User: The target is the FimD/PapC C-terminal domain-containing protein from Pseudomonas.
Target sequence: MVKAGFSARKVQRLVITARNSDGEPLPFGAQVSDATGKPLGIVGQAGQFMLGTTHNIQILHVRWGEKPAEQCQLHLDADSQPEEQGYQIRESACL
Starting antibody Fv, each chain numbered sequentially: VH: QVQLVESGGGVVQPGRSLRLSCAASGFTFKNYVDHWVRQTPDRGLEWVAIILGKPNVKFYADSVKGRFTISRDNYKNTLYLQMNSLRAEDTAVYFCARDPEKDGDDDVLVYWGQGTLVTVSS VL: DIQMTQSPSTLSASVGDRVTITCRASQSFSFAFAWYQQKPGKAPKLLIYKADNLYTGVPSRFSGSGSGTEFTLTISGLQPDDFVTYYCLQELIFFTFGQGTKVEIK

This is the structural model for those sequences.
């Protein structure tokens, strides 16, 4: 049975543009992981990164250094947008 | 039918630049998702870059970040790969590839050109 | 990044044999996985998508299975045209091909 936002047998692909509290893109090369620390991607140009998922991800961790100020969290809403070209494109604040 | 044709390959010295083109014909999709993939006899297939249609988002393999740029001219229906600061390890056959139009399936990299050879040697 | 280890690198078999090719992933996932066939001098051709879906026009002797960290391609009843190279692809975190498996006639 297919559910809203996820297909039972479908990979959901997201492109996220992430910005810090000042509205600036996150640093190129920042590492993206899930809440358990599993690597999911790397931030590219303009704060953008791409990831795939087969289940709902609500929190992403982003890290570009050892200091607390060099880390942040992205909260992904449960709302899904219709996919464009097989990708969901979102903007999100990393706090 | 649909077709992808690469061009622009050749022999160049390390440190030089080369631009590959991929002419697409016969496609009537609303949006295109395109890739460059390269191949060497000893390392096989390696994905290089992707470009989405809207908003024209691009991603690169680590091995080429900062040196290669993928782009597309939708008016000319042509995909490009600008390759700068070429290295011996960039020697490969370069393919362009296009995803099928989204219709509920998740398949990717379905349409391929026949490849163009880039040789980087002194 | 997800690393893919494809085995074997070379496989010797006879026409009519049943063979399996395996790709192992460094991280667990499902569905974001495909198999390609490549004949010499030609571009790769999609065989299997979403780990186990046969692509249109591909003969039914090809089948895919697996999830988690291990994915397999099975060819039941090898034909002369099947003695070529096969690649797996993970498509969850960017795209990573396996190293390839050349199927050779014994």
């Amino acid at each position: 049975m297919v559910k809203a936002g996820f297909s039972a047998r479908k990979v959901q692909r997201l492109v996220i543009t992430a910005r810090n509290s000042d509205g600036e893109p996150l640093p190129f090369g920042a590492q993206v992981s899930d809440a358990t620390g599993k690597p999911l991607g790397i931030v590219g140009q303009a704060g953008q990164f791409m990831l795939g998922t087969t289940h709902n991800i609500q929190i992403l961790h982003v890290r570009w250094g050892e200091k607390p100020a060099e880390q942040c969290q992205l909260h992904l809403d449960a709302d899904s947008q219709p996919e464009e070209q097989g990708y969901q494109i979102r903007e999100s604040a990393c706090l | 039918q649909v077709q992808l044709v690469e061009s622009g390959g050749g022999v160049v010295q390390p440190g030089r630049s080369l631009r590959l083109s991929c002419a697409a014909s016969g496609f009537t999709f609303k949006n295109y998702v395109d890739h460059w993939v390269r191949q060497t006899p000893d390392r096989g297939l390696e994905w290089v870059a992707i470009i989405l249609g809207k908003p024209n988002v691009k991603f690169y393999a680590d091995s080429v970040k900062g040196r290669f740029t993928i782009s597309r001219d939708n008016y000319k229906n042509t995909l490009y790969l600008q390759m700068n600061s070429l290295r011996a390890e960039d020697t490969a056959v370069y393919f362009c590839a296009r995803d099928p139009e989204k219709d509920g399936d998740d398949d990717v990299l379905v349409y391929w050109g026949q490849g163009t050879l880039v040789t980087v040697s002194s | 990044d997800i690393q893919m280890t494809q085995s074997p690198s070379t496989l010797s078999a006879s026409v009519g044999d049943r063979v399996t090719i395996t790709c192992r992933a460094s991280q667990s996932f499902s569905f974001a996985f495909a198999w390609y066939q490549q004949k010499p001098g030609k571009a790769p051709k999609l065989l299997i998508y979403k780990a186990d879906n046969l692509y249109t026009g591909v003969p039914s002797r090809f089948s895919g299975s697996g999830s988690g960290t291990e994915f397999t391609l099975t060819i039941s009843g090898l034909q002369p045209d099947d003695f070529v190279t096969y690649y797996c692809l993970q498509e969850l975190i960017f795209f990573t091909f396996g190293q390839g498996t050349k199927v050779e006639i014994k």
Every effect on binding discussed here, like every structure, comes from computation and not from an experiment. The starting design is the first reference. After L to F at position 52 of HC and L to M at position 92 of LC, does the binder bind the target more or less avidly?

Advisor: Apparently neither; predicted binding looks unchanged. In the reference, HC L52 rests against target Y87. F52 spreads over target V15, M50, Y87 and I89. LC M92 keeps the backbone-to-backbone hydrogen bond with target G52 and adds contact with target T53. Both new side chains are still nonpolar, which may be why little changes. The reference stays as it was.

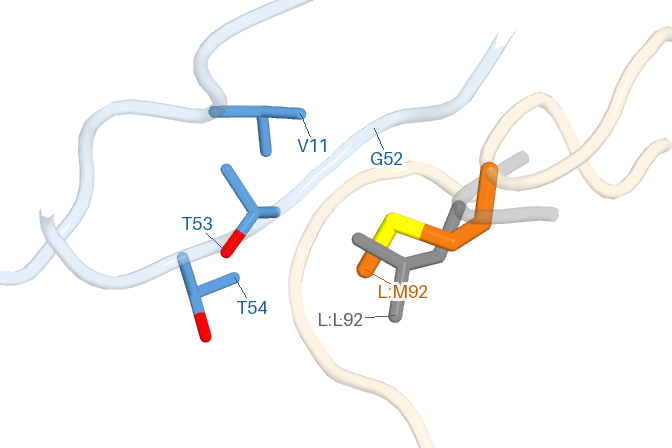
Close-up of L to M at position 92 of LC, with the old side chain gray, the new one orange, and target residues V11, G52, T53 and T54 blue. The close-ups each come from a single predicted structure, whose polar contacts are dashed; the text follows the consensus of the predictions, so the two can differ.

User: Predict the direction in which N to D at position 31 of HC, with F to Y at position 94 of LC, shifts affinity for the target.

Advisor: Upward; affinity is predicted to rise. HC N31 touches target Q85, and D31 keeps that contact while its backbone gains a hydrogen bond to Q85. LC F94 lies on target M50. Y94 stays there, and its side chain also hydrogen-bonds to the backbone of target I42. A likely reason is that tyrosine keeps the aromatic ring and adds a polar group, though the two mutations aren't separated. Both carry forward in the new reference.

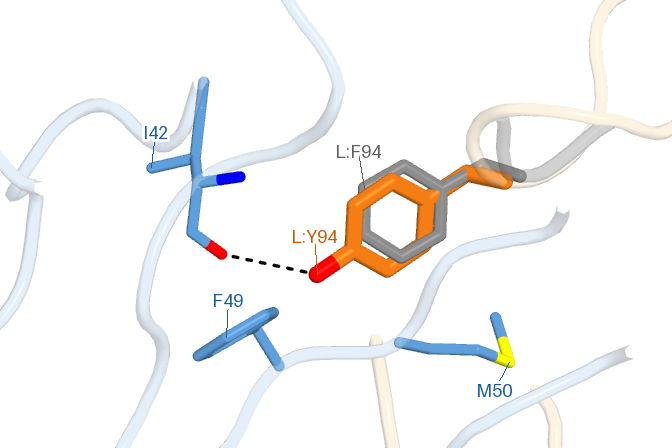
Close-up of F to Y at position 94 of LC, beside target residues I42, F49 and M50.

User: What is the expected binding outcome of V to S at position 33 and F to Y at position 59, both in HC?

Advisor: Probably much diminished binding. In the reference, V33 touches target Q85 and Y87, while F59 covers target V15, Q48, F49 and M50. The model finds no placement it trusts for this mutant, so its new contacts can't be read. Both mutations put a polar hydroxyl into largely nonpolar surroundings, a plausible cost, but the pair can't be split. The reference stands.

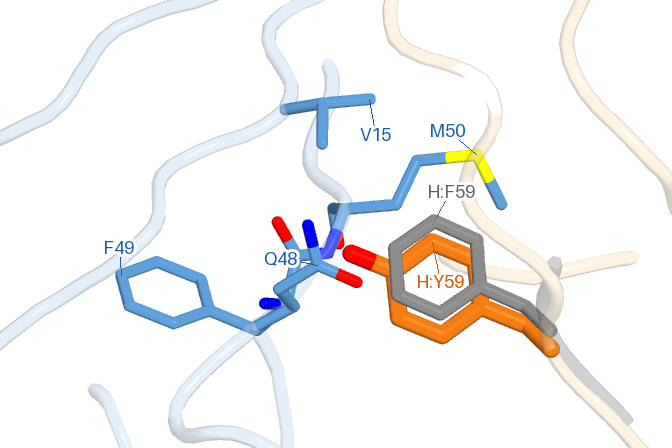
Close-up of F to Y at position 59 of HC, laid onto the earlier design's pose, near target residues V15, Q48, F49 and M50.

User: After V to Y at position 108 of HC and D to T at position 52 of LC, does the binder bind the target more or less avidly?

Advisor: Much less avidly, by prediction. HC V108 only grazes target R13, whereas LC D52 forms a salt bridge with target R9. Threonine has no charge to offer that arginine, which may explain part of the loss. The bulkier Y108 may share the blame, and no reliable pose emerges to settle it. Neither mutation is kept.

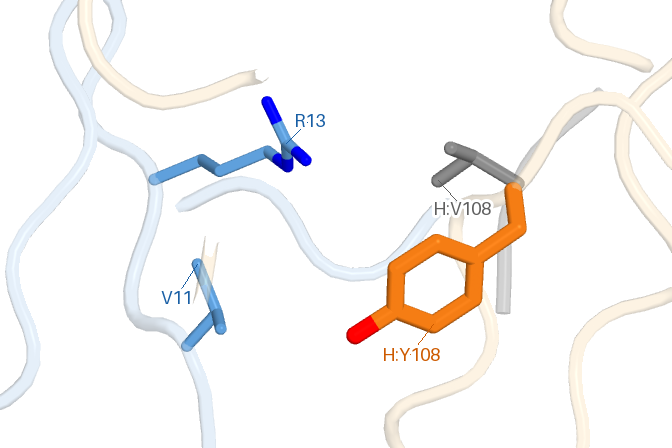
Close-up of V to Y at position 108 of HC, near target residues V11 and R13.

User: Predict the direction in which D to S at position 31 and L to R at position 52, both in HC, shift affinity for the target.

Advisor: Sharply downward; affinity is expected to drop. D31 contacts target Q85, with a hydrogen bond from its backbone, and L52 sits against target Y87. The mutant's placement is too uncertain to show what replaces them. Putting a charged arginine where a nonpolar leucine meets an aromatic ring is a likely problem, but S31 can't be cleared. The reference is unchanged.

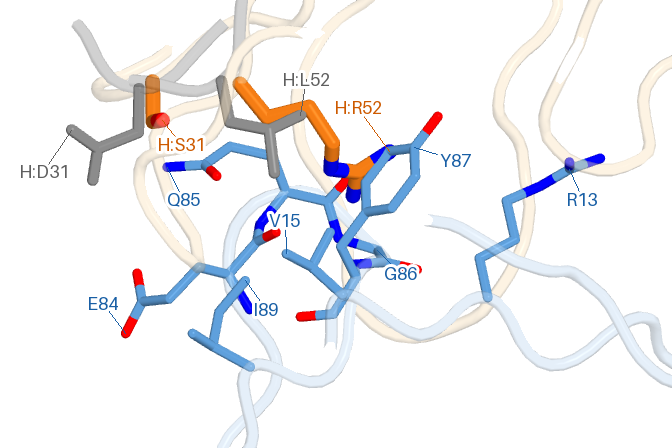
Close-up of D to S at position 31 and L to R at position 52 of HC, laid onto the earlier design's pose, near target residues R13, V15, E84, Q85, G86, Y87 and I89.

User: What is the expected binding outcome of G to S at position 104 of HC and F to Y at position 31 of LC?

Advisor: Probably unchanged binding. HC G104 grazes target K10, and S104 makes no steady contact. LC F31 lies against target R9 and T54; Y31 keeps T54 but trades R9 for K10. Elsewhere, the backbone of HC K102 gains a hydrogen bond to target Q85, while HC D31 and LC K50 each lose one. These gains and losses may roughly cancel. The reference stays.

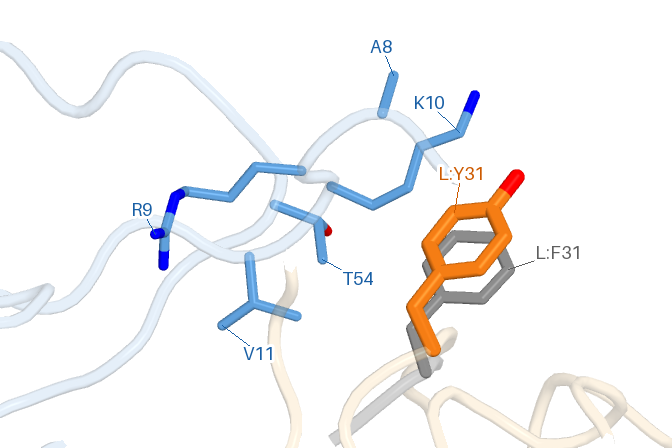
Close-up of F to Y at position 31 of LC, near target residues A8, R9, K10, V11 and T54.

User: After D to Q at position 106 of HC and F to N at position 31 of LC, does the binder bind the target more or less avidly?

Advisor: Much less avidly, the model predicts. HC D106 has a salt bridge with target K10, and its side chain hydrogen-bonds to the backbone of target V11. LC F31 again lies on target R9 and T54. Glutamine removes the negative charge facing K10, and asparagine removes an aromatic ring; either could hurt. With no dependable pose, their shares stay unknown. The reference holds.

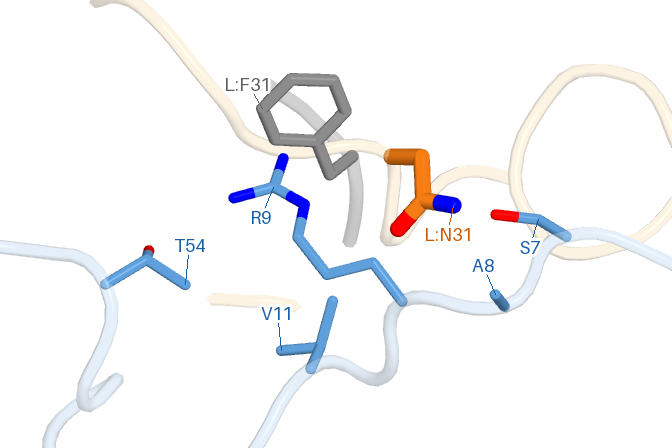
Close-up of F to N at position 31 of LC, near target residues S7, A8, R9, V11 and T54.

User: Predict the direction in which I to V at position 50 and G to L at position 53, both in HC, shift affinity for the target.

Advisor: Steeply downward; affinity is predicted to fall. I50 sits against target M50, and G53 just brushes target Q85. Valine is only slightly smaller than isoleucine, while leucine adds a whole side chain where glycine has none, so crowding at position 53 is a reasonable suspicion. It remains one, because the mutations came together and the pose is unreliable. Neither is kept.

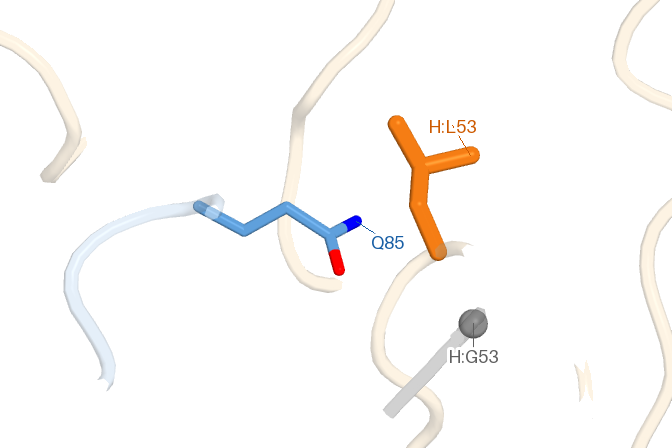
Close-up of G to L at position 53 of HC, near target residue Q85.

User: What is the expected binding outcome of P to F at position 55 of HC and D to R at position 52 of LC?

Advisor: Probably diminished binding. HC F55 still touches target I89, as P55 does. LC D52 loses its salt bridge with target R9, and R52 finds no steady contact. Arginine facing arginine should repel, which fits the drop, though the influence of F55 isn't tested alone. The reference remains.

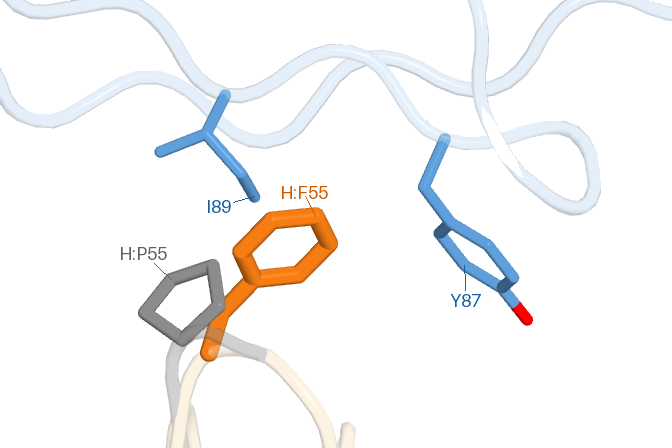
Close-up of P to F at position 55 of HC, near target residues Y87 and I89.

User: After F to W at position 59 of HC and A to S at position 32 of LC, does the binder bind the target more or less avidly?

Advisor: Far less avidly, according to the prediction. HC F59 covers target V15, Q48, F49 and M50, and LC A32 touches target V11. Tryptophan is nonpolar enough but larger, so it may not fit the space phenylalanine fills. No trustworthy pose confirms that, and S32 could contribute. The reference is kept.

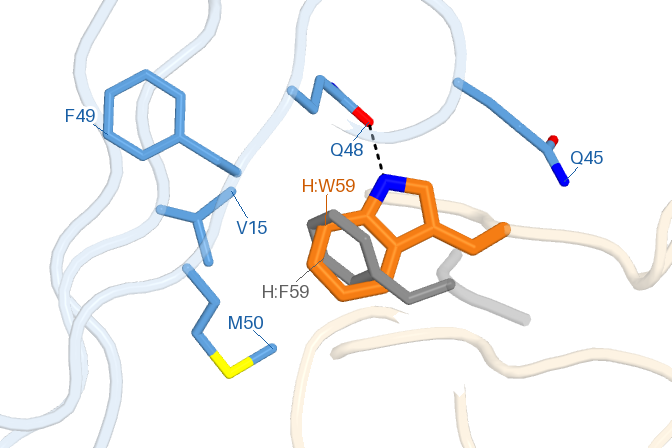
Close-up of F to W at position 59 of HC, near target residues V15, Q45, Q48, F49 and M50.

User: Predict the direction in which L to S at position 52 of HC and K to H at position 50 of LC shift affinity for the target.

Advisor: Downward; affinity likely drops. HC L52 loses its contact with target Y87, and S52 makes none that lasts. LC H50 still hydrogen-bonds with target R9. The binder shifts: HC D105 gains a salt bridge with target K10, but HC I50 leaves target M50 and HC P55 leaves target I89. Lost nonpolar contact may outweigh the new charge pair. Neither mutation is adopted.

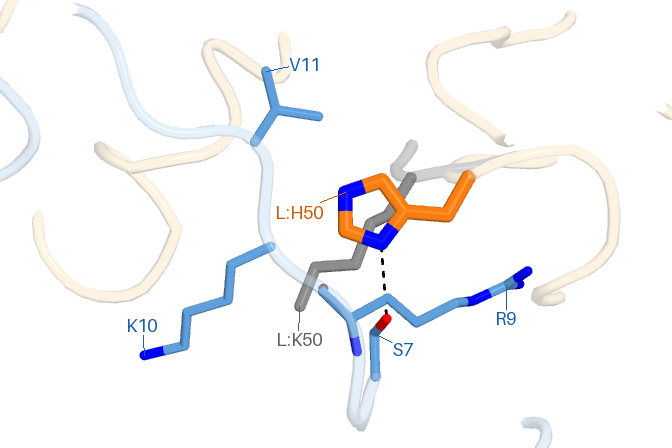
Close-up of K to H at position 50 of LC, near target residues S7, R9, K10 and V11.

User: What is the expected binding outcome of F to A at position 59 and V to A at position 108, both in HC?

Advisor: Probably severely diminished binding. F59 spans target V15, Q48, F49 and M50, while V108 makes only slight contact with target R13. Alanine is too small to replace the phenylalanine ring, a likely source of much of the loss. The two changes aren't separated, and the mutant's pose can't be trusted. The reference stands.

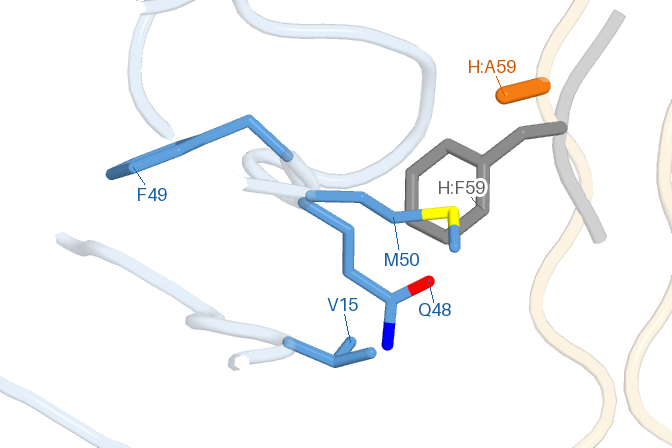
Close-up of F to A at position 59 of HC, near target residues V15, Q48, F49 and M50.

User: After V to W at position 57 of HC and E to V at position 91 of LC, does the binder bind the target more or less avidly?

Advisor: Less avidly, it's predicted. HC V57 touches target V15, and W57 reaches Q48 and I89 as well. LC E91 has a salt bridge with target R13; V91 keeps only the backbone hydrogen bond. The binder shifts, and HC D107 picks up a salt bridge with R13, while HC K102 and D106 lose contacts. Losing the negative charge at position 91 may matter, but W57 could also be at fault. The reference is unchanged.

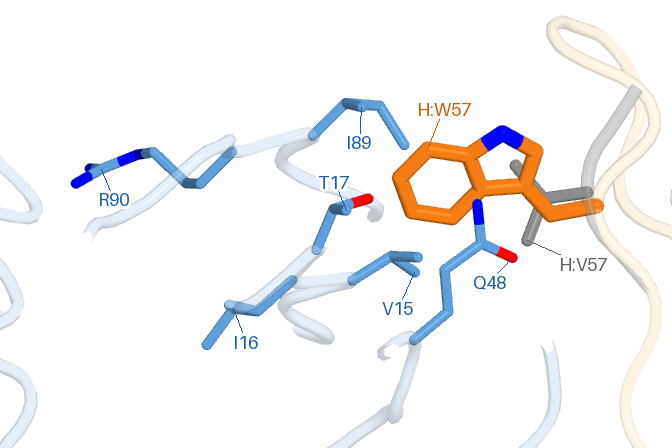
Close-up of V to W at position 57 of HC, near target residues V15, I16, T17, Q48, I89 and R90.

User: Predict the direction in which V to I at position 57 of HC and E to D at position 91 of LC shift affinity for the target.

Advisor: Upward; affinity is predicted to rise. HC I57 keeps target V15 and adds target I89. LC D91 retains both the salt bridge and the backbone hydrogen bond to target R13. The slightly larger nonpolar side chain at position 57 is a plausible help. HC P100 and K102 also gain backbone hydrogen bonds to target Q85, while HC D31 loses its own, so credit stays shared. Both mutations join the reference.

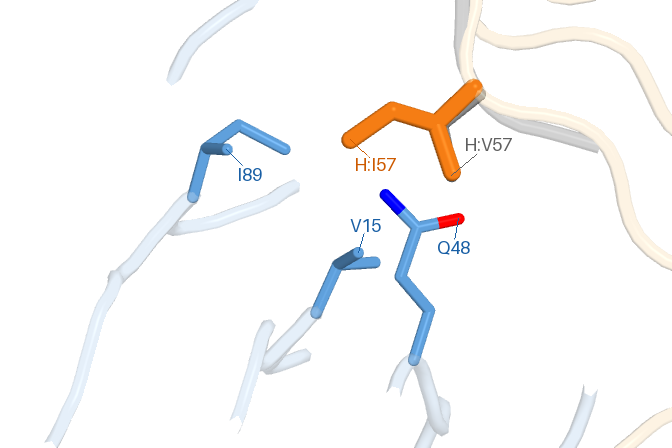
Close-up of V to I at position 57 of HC, near target residues V15, Q48 and I89.

User: What is the expected binding outcome of D to Y at position 31 of HC and A to G at position 32 of LC?

Advisor: Probably improved binding. In the updated reference, HC D31 lies near target E84, and both are negative. Y31 removes that likely repulsion, though it merely skims target Q85. LC G32 gives up A32's contact with target V11 and brushes T54. The backbones of HC G53 and K54 gain hydrogen bonds to Q85, while those of P100 and K102 lose theirs. The separate effects are unknown, but both mutations enter the reference.

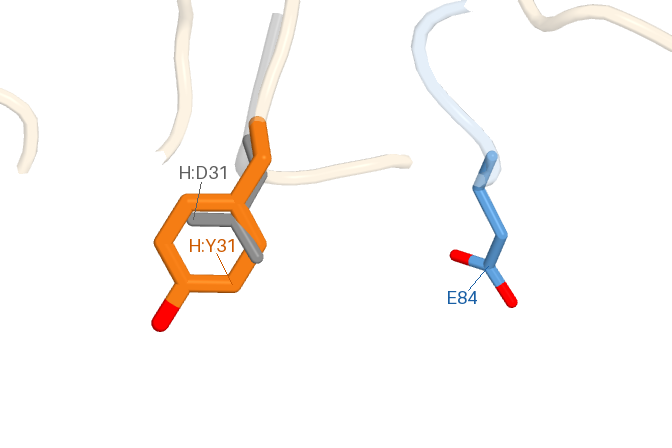
Close-up of D to Y at position 31 of HC, near target residue E84.

User: After G to S at position 104 of HC and D to T at position 52 of LC, does the binder bind the target more or less avidly?

Advisor: Much less avidly, by prediction. The backbone of HC G104 hydrogen-bonds to target K10; S104 only skims target G86. LC D52 gives up its salt bridge with target R9, and T52 makes no steady contact. The binder also shifts, and HC I50 leaves target M50. The missing negative charge opposite R9 is a likely contributor, not a proven sole cause. Neither mutation is kept.

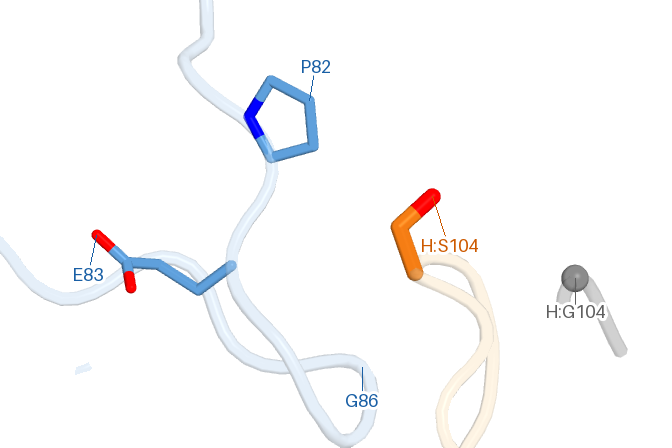
Close-up of G to S at position 104 of HC, with the old binder laid onto the new pose, near target residues P82, E83 and G86.

User: Which design is best overall, and what does it carry?

Advisor: The best is the reference with Y31 and I57 in HC, and G32, D91 and Y94 in LC. It is predicted to bind far better than the starting design, with moderate confidence in its modelled interface.
Final design: VH: QVQLVESGGGVVQPGRSLRLSCAASGFTFKYYVDHWVRQTPDRGLEWVAIILGKPNIKFYADSVKGRFTISRDNYKNTLYLQMNSLRAEDTAVYFCARDPEKDGDDDVLVYWGQGTLVTVSS VL: DIQMTQSPSTLSASVGDRVTITCRASQSFSFGFAWYQQKPGKAPKLLIYKADNLYTGVPSRFSGSGSGTEFTLTISGLQPDDFVTYYCLQDLIYFTFGQGTKVEIK

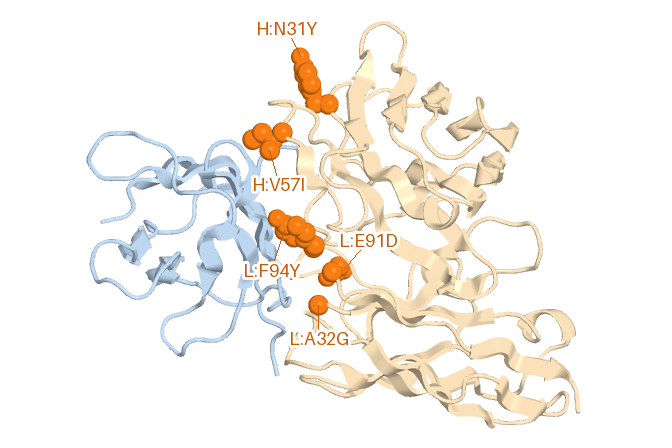
The whole final complex, with the target pale blue, the binder pale orange, and the side chains that differ from the start shown as orange spheres.

User: What does this target want from a binder?

Advisor: The predictions favor a nonpolar HC surface framed by negative charges. HC F59 covers target V15, Q48, F49 and M50, and tyrosine, tryptophan and alanine there all go with large predicted losses, though always beside a second mutation. Nearby, HC V33, I50, L52 and I57 suit nonpolar side chains. At position 52, phenylalanine is tolerated, while serine and arginine appear in weaker mutants.

The target's basic residues call for acids: LC D52 for R9, LC D91 for R13, and HC D106 for K10 and the V11 backbone. Every mutant that replaces D52 is predicted to be worse, so that aspartate is best left alone. At position 91, either acid can pair with R13. LC position 31 seems to accept phenylalanine or tyrosine, with asparagine doubtful, and LC Y94 combines an aromatic ring with a polar group.

What to avoid is polar or charged replacements in the nonpolar patch, loss of acids facing R9 or R13, and, more tentatively, bulk at HC G53 or an acid at HC position 31 near target E84. Most of these lessons come from paired mutations, so single changes would be needed to confirm them.